A lone glutamate stands among several arginines on the surface where this binder lands, so one small patch of the target offers both kinds of charge. The target is the ribonuclease P protein component from Halorhodospira, the protein partner of an RNA enzyme that trims transfer RNA precursors. The binder is a nanobody, a single antibody domain that reaches its target mainly through three loops, CDR1, CDR2 and CDR3. Structures and binding outcomes alike are computed here; none has been measured.

Target sequence: MSADERFPRGARLLRRREFEGVLRAPEWRTANRYFRVSARQNQCGRPRLGLAVPKRVLRLAIQRHRVKRIIRESFRVRQGGLPDHDFVVGVRGAVAEADNATLFSALEELWAHARGRPCDGS

Starting binder sequence: QVQLVESGGGSVQAGGSLRLSCAASGSLANILTYGWFRQAPGKEREGVAALFTEDGKTYYANSVKGRFTVSLDNAKNTVYLQMNSLKPEDTALYYCAASSLMDTGPLPVRLYKYWGQGTQVTVSA

Predicted structure:
Amino acid sequence: MSADERFPRGARLLRRREFEGVLRAPEWRTANRYFRVSARQNQCGRPRLGLAVPKRVLRLAIQRHRVKRIIRESFRVRQGGLPDHDFVVGVRGAVAEADNATLFSALEELWAHARGRPCDGS
Amino acid sequence: QVQLVESGGGSVQAGGSLRLSCAASGSLANILTYGWFRQAPGKEREGVAALFTEDGKTYYANSVKGRFTVSLDNAKNTVYLQMNSLKPEDTALYYCAASSLMDTGPLPVRLYKYWGQGTQVTVSA
């Protein structure tokens, strides 16, 4: 399966425990109208992405696929400037009514915030 | 596309009260946080109070807690700062600010995109 149809393998939160760990104990959490980002430092030497796009927020599979694709594309473009954190991006109900340009702008705002966070070099 | 206009500043004697108003206009659906900041001569701008628009949760600087109250009138899109028991140390230029972001705590000043021009508060002994 090509990378265009899936997350880049090295950039994905593949293990349920890691995904749930970011949600339970983030080092920081920031939101705008459309998305919520929870993040915690990792030991993987690169940023990684997890998605929280539940049916209770977006009932149609086509809606979920659209939003997941937008989040992945935005992360792919911006990952070079992000700290070595695990990022879990959740969706808020307003995403259903927003166009693609609005959603990309909203994600860029959150990535810019992530880049501006002091990284505690650990 | 968001404009903020403060009013209500002025001079009062210590122990007095003032209410600042901040009229917000423009594309407000994306605004998740309003904040009040102040800057005294020779000092850095500091956070005074913040309000999250979705749940109404508020935060206050320790120096003003119990004396200042921030509130939002959604019908008028106006943020208020009620300042009671004013002290000479409260003298500053007060700014209203807004952000499309929210966090689990107060936002740093850099994350506020929209700012008013400020209104002066002067508290004499």

Residues are numbered sequentially along each chain as shown. The glutamate is the target's Glu109. In the starting model, the binder's Ser100 hydrogen-bonds to it, Lys113 forms a salt bridge with it, and Leu101 lies against it and Thr30. Nearby, the binder's Asp103 pairs with the target's Arg117 and Glu54 with Arg92, while Met102 bonds backbone to backbone with Ala31. Leu32 covers Asn32, and Leu111 sits against His113.

A mutation is written as the old residue, its position, then the new residue. Each variant below is compared with the current lead, the best design so far, which at first is the starting binder.

Q: Suppose A29I in CDR1 and M102Q in CDR3 were introduced together into the binder. What would happen to its binding?

A: It would likely improve, according to the model, and both mutations carry forward. Ala29 only grazes the target's Arg33, whereas Ile29 rests firmly against it. Gln102 gives up Met102's side-chain contact with Ala31 but keeps the backbone bond. The broader contact at Arg33 may help, though the pair cannot say which mutation matters.

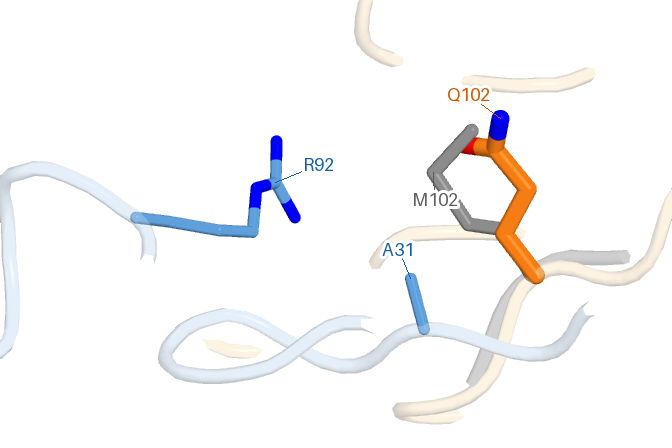
M102Q in close-up, with the old side chain gray, the new one orange, and the target's Ala31 and Arg92 blue. Each close-up shows one of several predicted models, with close polar atoms joined by dashes; the discussion ignores those that don't recur across predictions.

Q: Tell me whether I29Q and L32I, both in CDR1, affect how the binder binds the target.

A: They seem to: predicted binding weakens, and the current lead stays. Gln29 swaps Ile29's contact with the target's Arg33 for a hydrogen bond from its own backbone. Ile32 still covers Asn32 and now reaches Arg33 as well. The losses lie elsewhere: Leu101 leaves His113, and Arg110 no longer bonds to the backbone of Gly116. Those losses may outweigh the local gains.

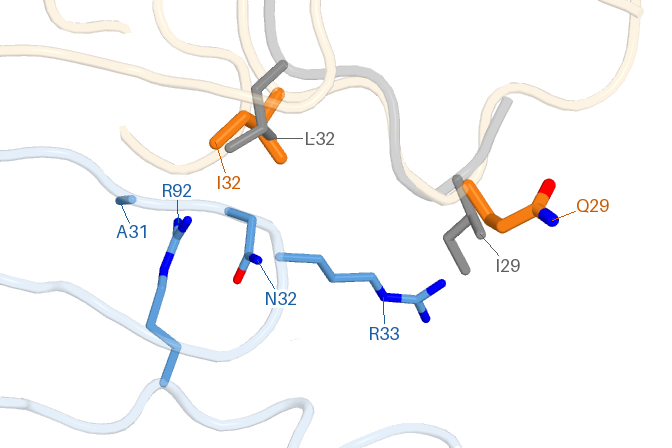
L32I and I29Q beside the target's Ala31, Asn32, Arg33 and Arg92.

Q: Does the variant with L101Y and L111F, both in CDR3, retain less affinity for the target than the current lead?

A: Yes, it is predicted to retain far less, so neither mutation is kept. In the lead, Leu101 nestles against the target's Thr30, Glu109 and His113, and Leu111 also touches His113. With Tyr and Phe there, the model no longer settles on a trustworthy placement, so there are no new contacts to interpret. Two bulkier aromatic rings may simply be too large for the space.

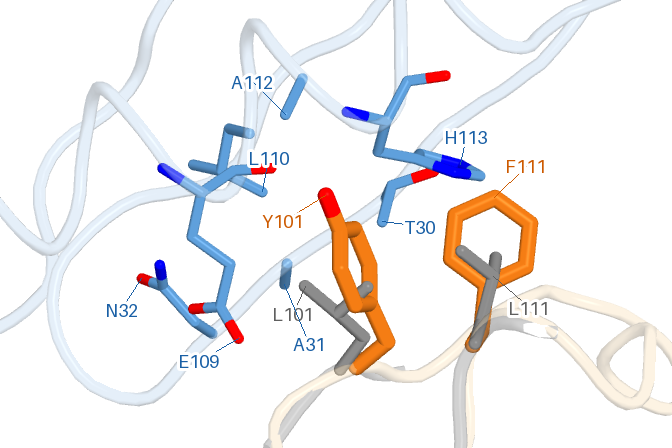
L101Y and L111F laid onto the earlier design's pose, near the target's Thr30, Ala31, Asn32, Glu109, Leu110, Ala112 and His113.

Q: For binding to the target, is the variant with L32N in CDR1 and L101K in CDR3 an upgrade or a downgrade?

A: A downgrade, and a large one by prediction; the lead is unchanged. Leu32 covers the target's Asn32, while Leu101 touches Thr30, Glu109 and His113. Once they become Asn and Lys, the model gives no dependable arrangement. Both replacements trade a greasy side chain for a polar or charged one, which probably costs nonpolar contact, even with Glu109 close by to attract a lysine.

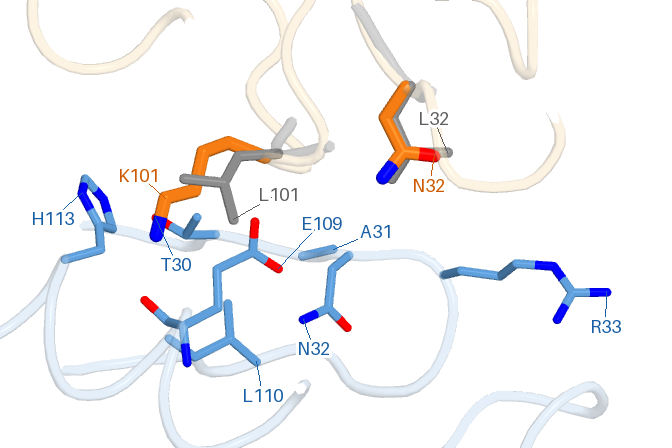
L101K and L32N laid onto the earlier design's pose, near the target's Thr30, Ala31, Asn32, Arg33, Glu109, Leu110 and His113.

Q: Tell me whether the variant with E54D in CDR2 and R110I in CDR3 gains or loses affinity for the target.

A: It loses affinity, the model suggests, and the lead stands. Asp54 preserves the salt bridge with the target's Arg92, as both side chains are acidic. Ile110 has no lasting contact, whereas Arg110 hydrogen-bonds to the backbone of Gly116 and lies against that residue. The contacts therefore point toward position 110, though the two mutations are not tested apart.

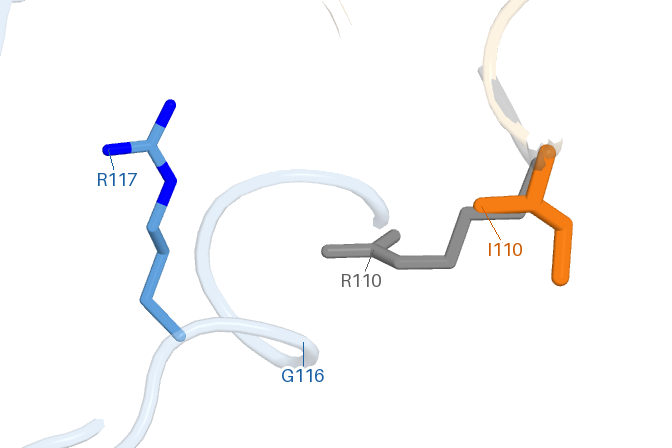
R110I beside the target's Gly116 and Arg117.

Q: Say whether N30G and L32K in CDR1, together with S100I in CDR3, hurt or help the binder's binding to the target.

A: They hurt, and badly, in the prediction; none is adopted. Asn30 only brushes the target's Arg33 and Tyr34, but Leu32 covers Asn32 and Ser100 hydrogen-bonds to Glu109. The variant has no reliable modelled pose to compare. One plausible cost is at position 100, since an isoleucine side chain cannot hydrogen-bond to Glu109, but three simultaneous mutations hide each one's share.

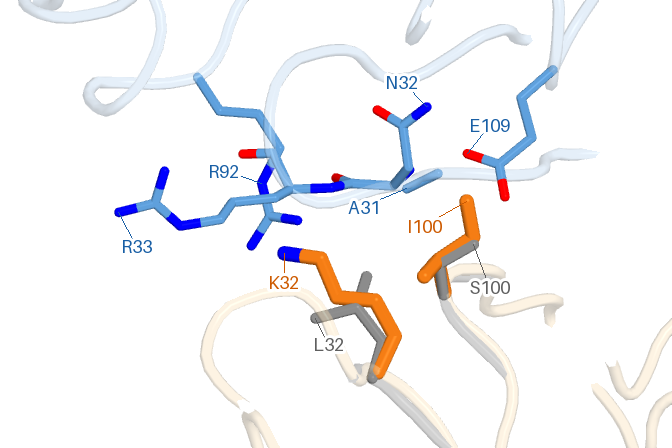
S100I and L32K laid onto the earlier design's pose, near the target's Ala31, Asn32, Arg33, Arg92 and Glu109.

Q: Suppose S100Y, D103G and L111F were introduced into CDR3 of the binder. What would happen to its binding?

A: It would probably weaken greatly, so the lead does not change. The binder shifts to a different modelled pose. Ser100's bond to the target's Glu109 gives way to a Tyr100 backbone bond to Thr30 and contact with His113. Residue 111, now Phe, moves from His113 to Trp28 and Arg117. Asp103 had bonded to Thr30 and paired with Arg117; Gly103 merely skims Glu27 and Trp28. Losing that acidic partner for Arg117 may be part of the cost.

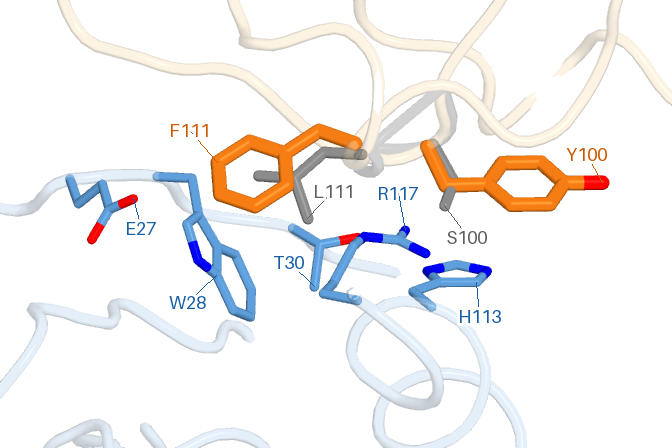
S100Y and L111F in the new pose, with the old binder laid onto it, near the target's Glu27, Trp28, Thr30, His113 and Arg117.

Q: Tell me whether L101W in CDR3, on its own, affects how the binder binds the target.

A: It seems to: predicted binding weakens sharply, and Leu101 stays in the lead. Leu101 fits against the target's Thr30, Glu109 and His113, but with Trp101 the model finds no convincing placement. Here the mutation stands alone, so the predicted loss belongs to it. Tryptophan is nonpolar enough for such a spot but much larger, so size is the likelier problem.

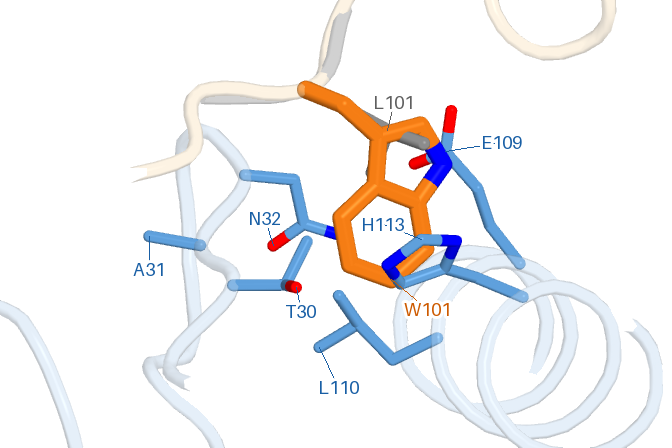
L101W laid onto the earlier design's pose, near the target's Thr30, Ala31, Asn32, Glu109, Leu110 and His113.

Q: Does the variant with L111T in CDR3 retain less affinity for the target than the current lead?

A: No, it is predicted to hold more, and Thr111 joins the lead. Curiously, the visible contact shrinks: Leu111 rests against the target's His113, while Thr111 only skims it. The contacts do not explain the gain.

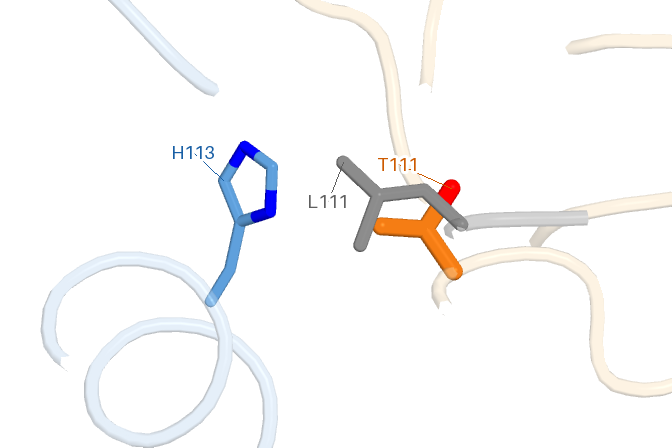
L111T beside the target's His113.

Q: For binding to the target, is the variant with I29E in CDR1 and P108A and T111L in CDR3 an upgrade or a downgrade?

A: An upgrade, by prediction, and all three mutations carry forward, which returns position 111 to its original leucine. Glu29 touches the target's Arg33 more lightly than Ile29 does, and Ala108 loses Pro108's faint contact with His113. Leu111 again sits against His113. Elsewhere, Asn30 gains a hydrogen bond to Arg33, and Arg110 now lies along Arg117 despite their like charges. These extra contacts may contribute, but no single mutation can claim the gain.

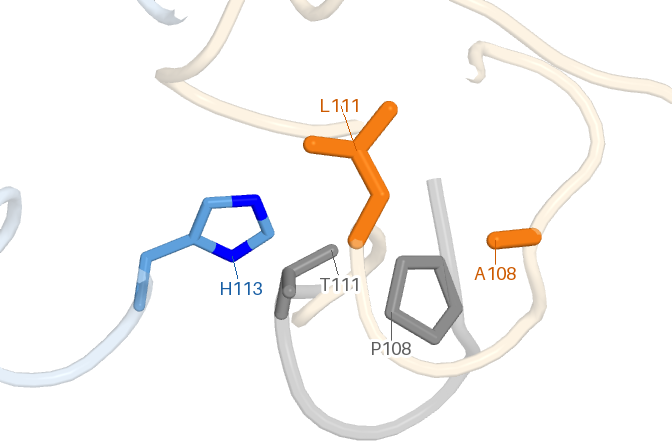
T111L and P108A beside the target's His113.

Q: Tell me whether the variant with L32F in CDR1 and L101R and R110Y in CDR3 gains or loses affinity for the target.

A: It loses affinity, heavily so in the model, and the lead remains. Leu32 covers the target's Asn32, and Leu101 now reaches Thr30, Asn32, Glu109 and His113. Arg110 bonds to the backbone of His113 and lies against Gly116 and Arg117. None of this can be traced in the variant, whose pose is unreliable. A long, charged Arg101 probably suits Leu101's nonpolar role poorly, though the other two mutations may also cost something.

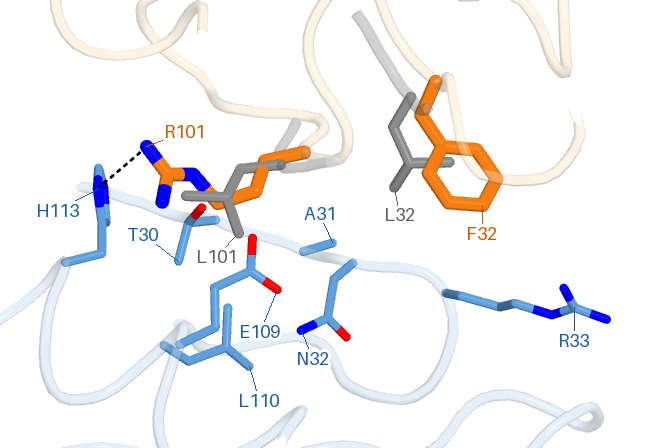
L101R and L32F near the target's Thr30, Ala31, Asn32, Arg33, Glu109, Leu110 and His113.

Q: Say whether L28I in CDR1, together with Q102M and G105R in CDR3, hurts or helps the binder's binding to the target.

A: Neither; the predicted binding is about the same, and the lead is kept. Position 28 has no lasting contact before or after. Met102 keeps Gln102's backbone-to-backbone bond with the target's Ala31, a link that does not rely on the side chain. Arg105 gains contact with Ser122 but comes near the like-charged Arg117, while Arg110 gains contact with His113. Small gains and costs may cancel out.

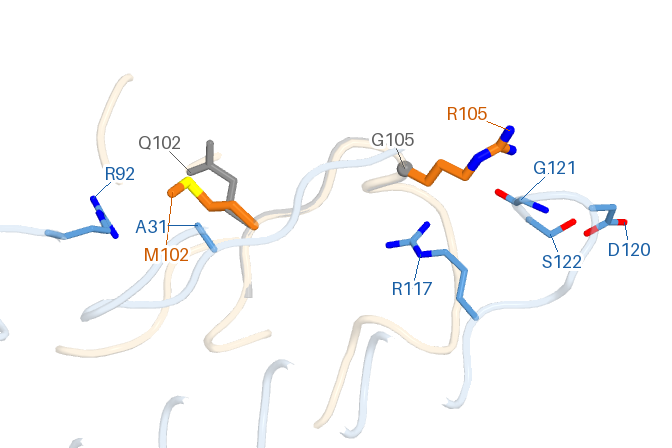
Q102M and G105R near the target's Ala31, Arg92, Arg117, Asp120, Gly121 and Ser122.

Q: Suppose E29G were introduced into CDR1 of the binder. What would happen to its binding?

A: Probably little change at all, so Glu29 stays in the lead. Both Glu29 and Gly29 make only slight contact with the target's Arg33. This single mutation removes an acidic side chain near an arginine at no clear predicted cost, which suggests that the charge contributes little here.

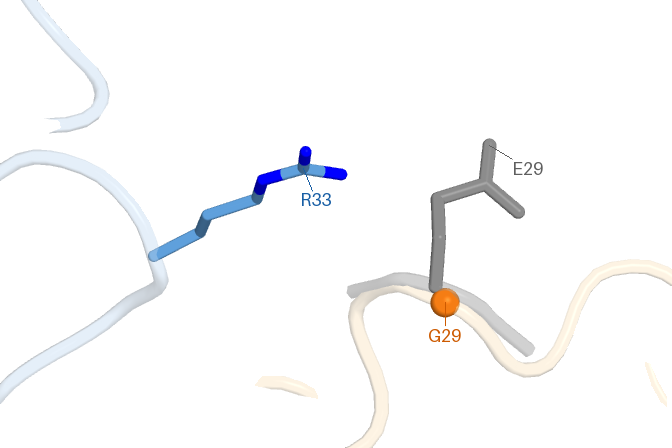
E29G beside the target's Arg33.

Q: Tell me whether E54G in CDR2 and L101Y in CDR3 affect how the binder binds the target.

A: They seem to: predicted binding weakens greatly, and neither is kept. Gly54 has no side chain to continue Glu54's salt bridge with the target's Arg92. Tyr101 touches Trp28, Thr30 and His113, but the Leu101 contacts with Asn32 and Glu109 are gone, and the whole pose differs. The lost charge pair and the bulkier residue 101 may both contribute.

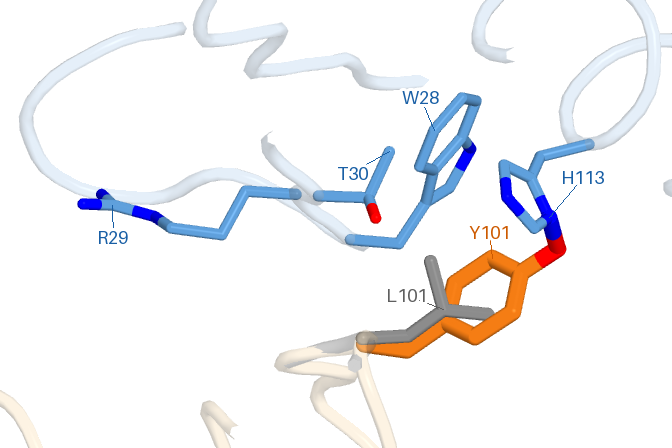
L101Y in the new pose, with the old binder laid onto it, near the target's Trp28, Arg29, Thr30 and His113.

Q: Does the variant with E54R in CDR2 and D103T in CDR3 retain less affinity for the target than the current lead?

A: Yes, it is predicted to retain less, and the lead stands. Arg54 puts a positive charge near the target's Arg92, where Glu54 had formed a salt bridge. Thr103 still bonds to His113 and gains a side-chain bond to the backbone of Arg29, but it cannot replace Asp103's salt bridge with Arg117. Contacts from Leu101, Thr104 and Leu111 also thin out. Losing two acidic partners for arginines is the likeliest cost.

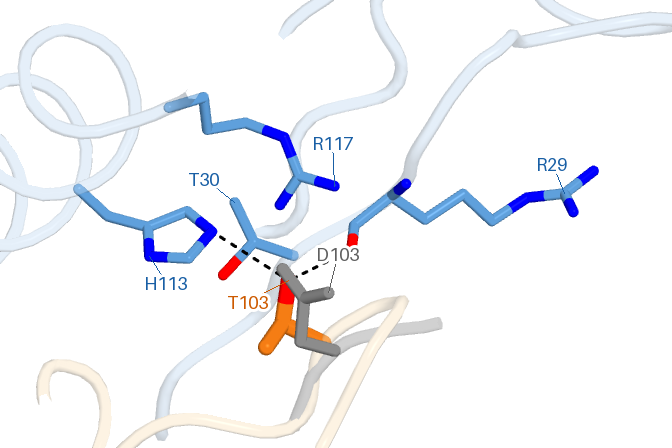
D103T near the target's Arg29, Thr30, His113 and Arg117.

Q: For binding to the target, is the variant with S100Q, T104D and R110E, all in CDR3, an upgrade or a downgrade?

A: A downgrade, by prediction, so the lead is unchanged. Gln100 lies against the target's Glu109 but loses Ser100's hydrogen bond. Asp104 keeps Thr104's bonds and contact with Arg29 and adds contact with Trp28. Glu110 drops all of Arg110's contacts with His113, Gly116 and Arg117, and Leu111 leaves His113. The losses around positions 100 and 110 may outweigh what Asp104 adds.

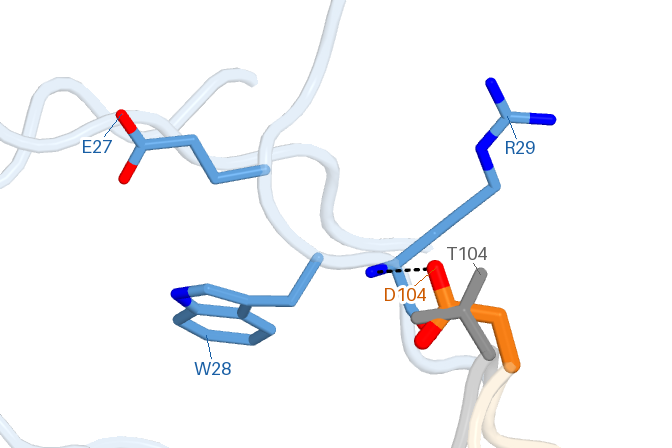
T104D near the target's Glu27, Trp28 and Arg29.

Q: Tell me whether the variant with N30S in CDR1 and R110K in CDR3 gains or loses affinity for the target.

A: It loses affinity, the model predicts, and the lead remains. Ser30 only brushes the target's Arg33, to which Asn30 hydrogen-bonds. Lys110 keeps a positive charge but none of Arg110's steady contacts with His113, Gly116 and Arg117. Charge alone therefore seems unable to stand in for arginine, although the loss at position 30 may matter too.

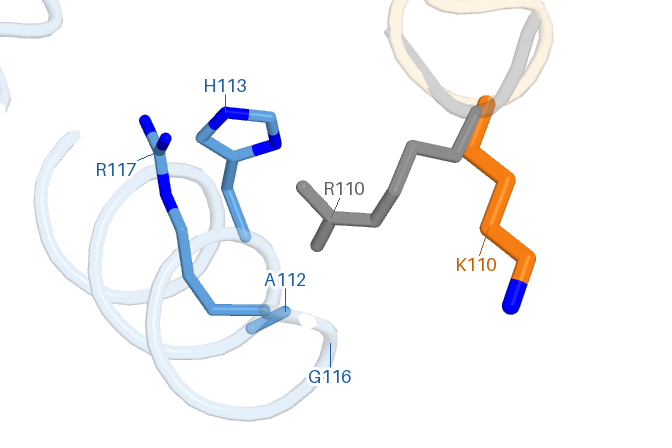
R110K near the target's Ala112, His113, Gly116 and Arg117.

Q: Say whether L111V in CDR3 hurts or helps the binder's binding to the target.

A: Neither; predicted binding is about the same, and Leu111 is kept. Val111 makes only light contact with the target's His113, where Leu111 rests more fully. As both side chains are nonpolar and differ modestly in size, this spot probably tolerates the trim.

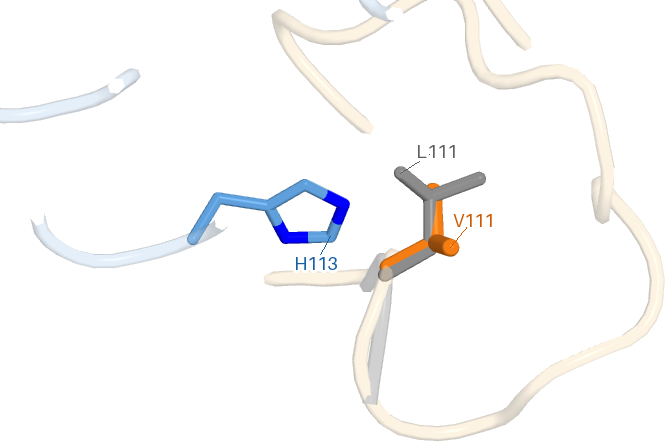
L111V beside the target's His113.

The best design overall is therefore the lead that emerges from the I29E, P108A and T111L variant. Compared with the starting binder, it carries A29E, M102Q and P108A, and its predicted binding is far better.

Final binder sequence: QVQLVESGGGSVQAGGSLRLSCAASGSLENILTYGWFRQAPGKEREGVAALFTEDGKTYYANSVKGRFTVSLDNAKNTVYLQMNSLKPEDTALYYCAASSLQDTGPLAVRLYKYWGQGTQVTVSA

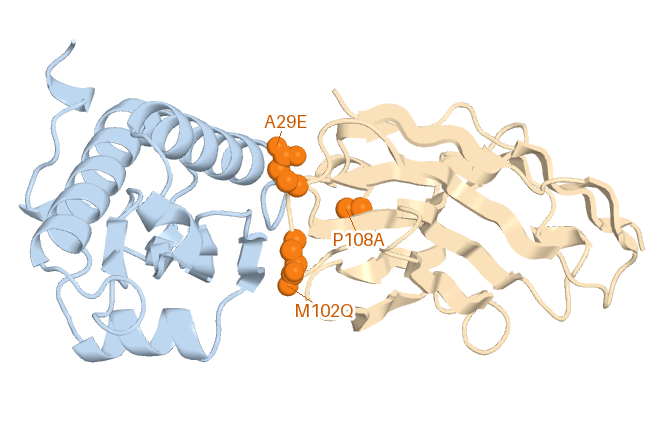
The whole final complex, with the target pale blue, the binder pale orange, and the side chains that differ from the start shown as orange spheres.

What does this target want from a binder? The predictions favor a mid-sized, nonpolar residue at the center of CDR3. Leu101 touches the target's Thr30, Asn32, Glu109 and His113, and Trp fails there even alone. Tyr, Lys and Arg also fare badly, though always alongside other mutations. Leu32, over the target's Asn32, looks worth keeping for the same nonpolar character, but none of its replacements is tested alone.

Around that center, the predictions favor matching the target's charges. An acidic residue at 54 can pair with Arg92, and either Glu or Asp makes that bridge. Asp103 pairs with Arg117 and bonds to Thr30 and His113. Variants that lose either acidic partner do worse, but never as single mutations. Ser100 seems to suit Glu109 through a small hydrogen-bonding side chain, and Asn30 can bond to Arg33, though neither is tested alone. Arg110 looks worth keeping for its links to His113, Gly116 and Arg117; Ile, Tyr, Glu and Lys all appear there in weaker variants, again with company.

Other positions leave more freedom. Residue 102 bonds to Ala31 through its backbone, and Gln and Met both allow it. Thr104 holds Arg29, and Asp keeps those bonds, though only within a weaker variant. Position 111 accepts Leu, Thr or Val, while Phe appears only in variants that fare far worse. Position 29 accepts Glu or Gly about equally. The predictions advise against bulky or charged residues at 101, a positive charge at 54 facing Arg92, and the loss of Asp103 or Arg110.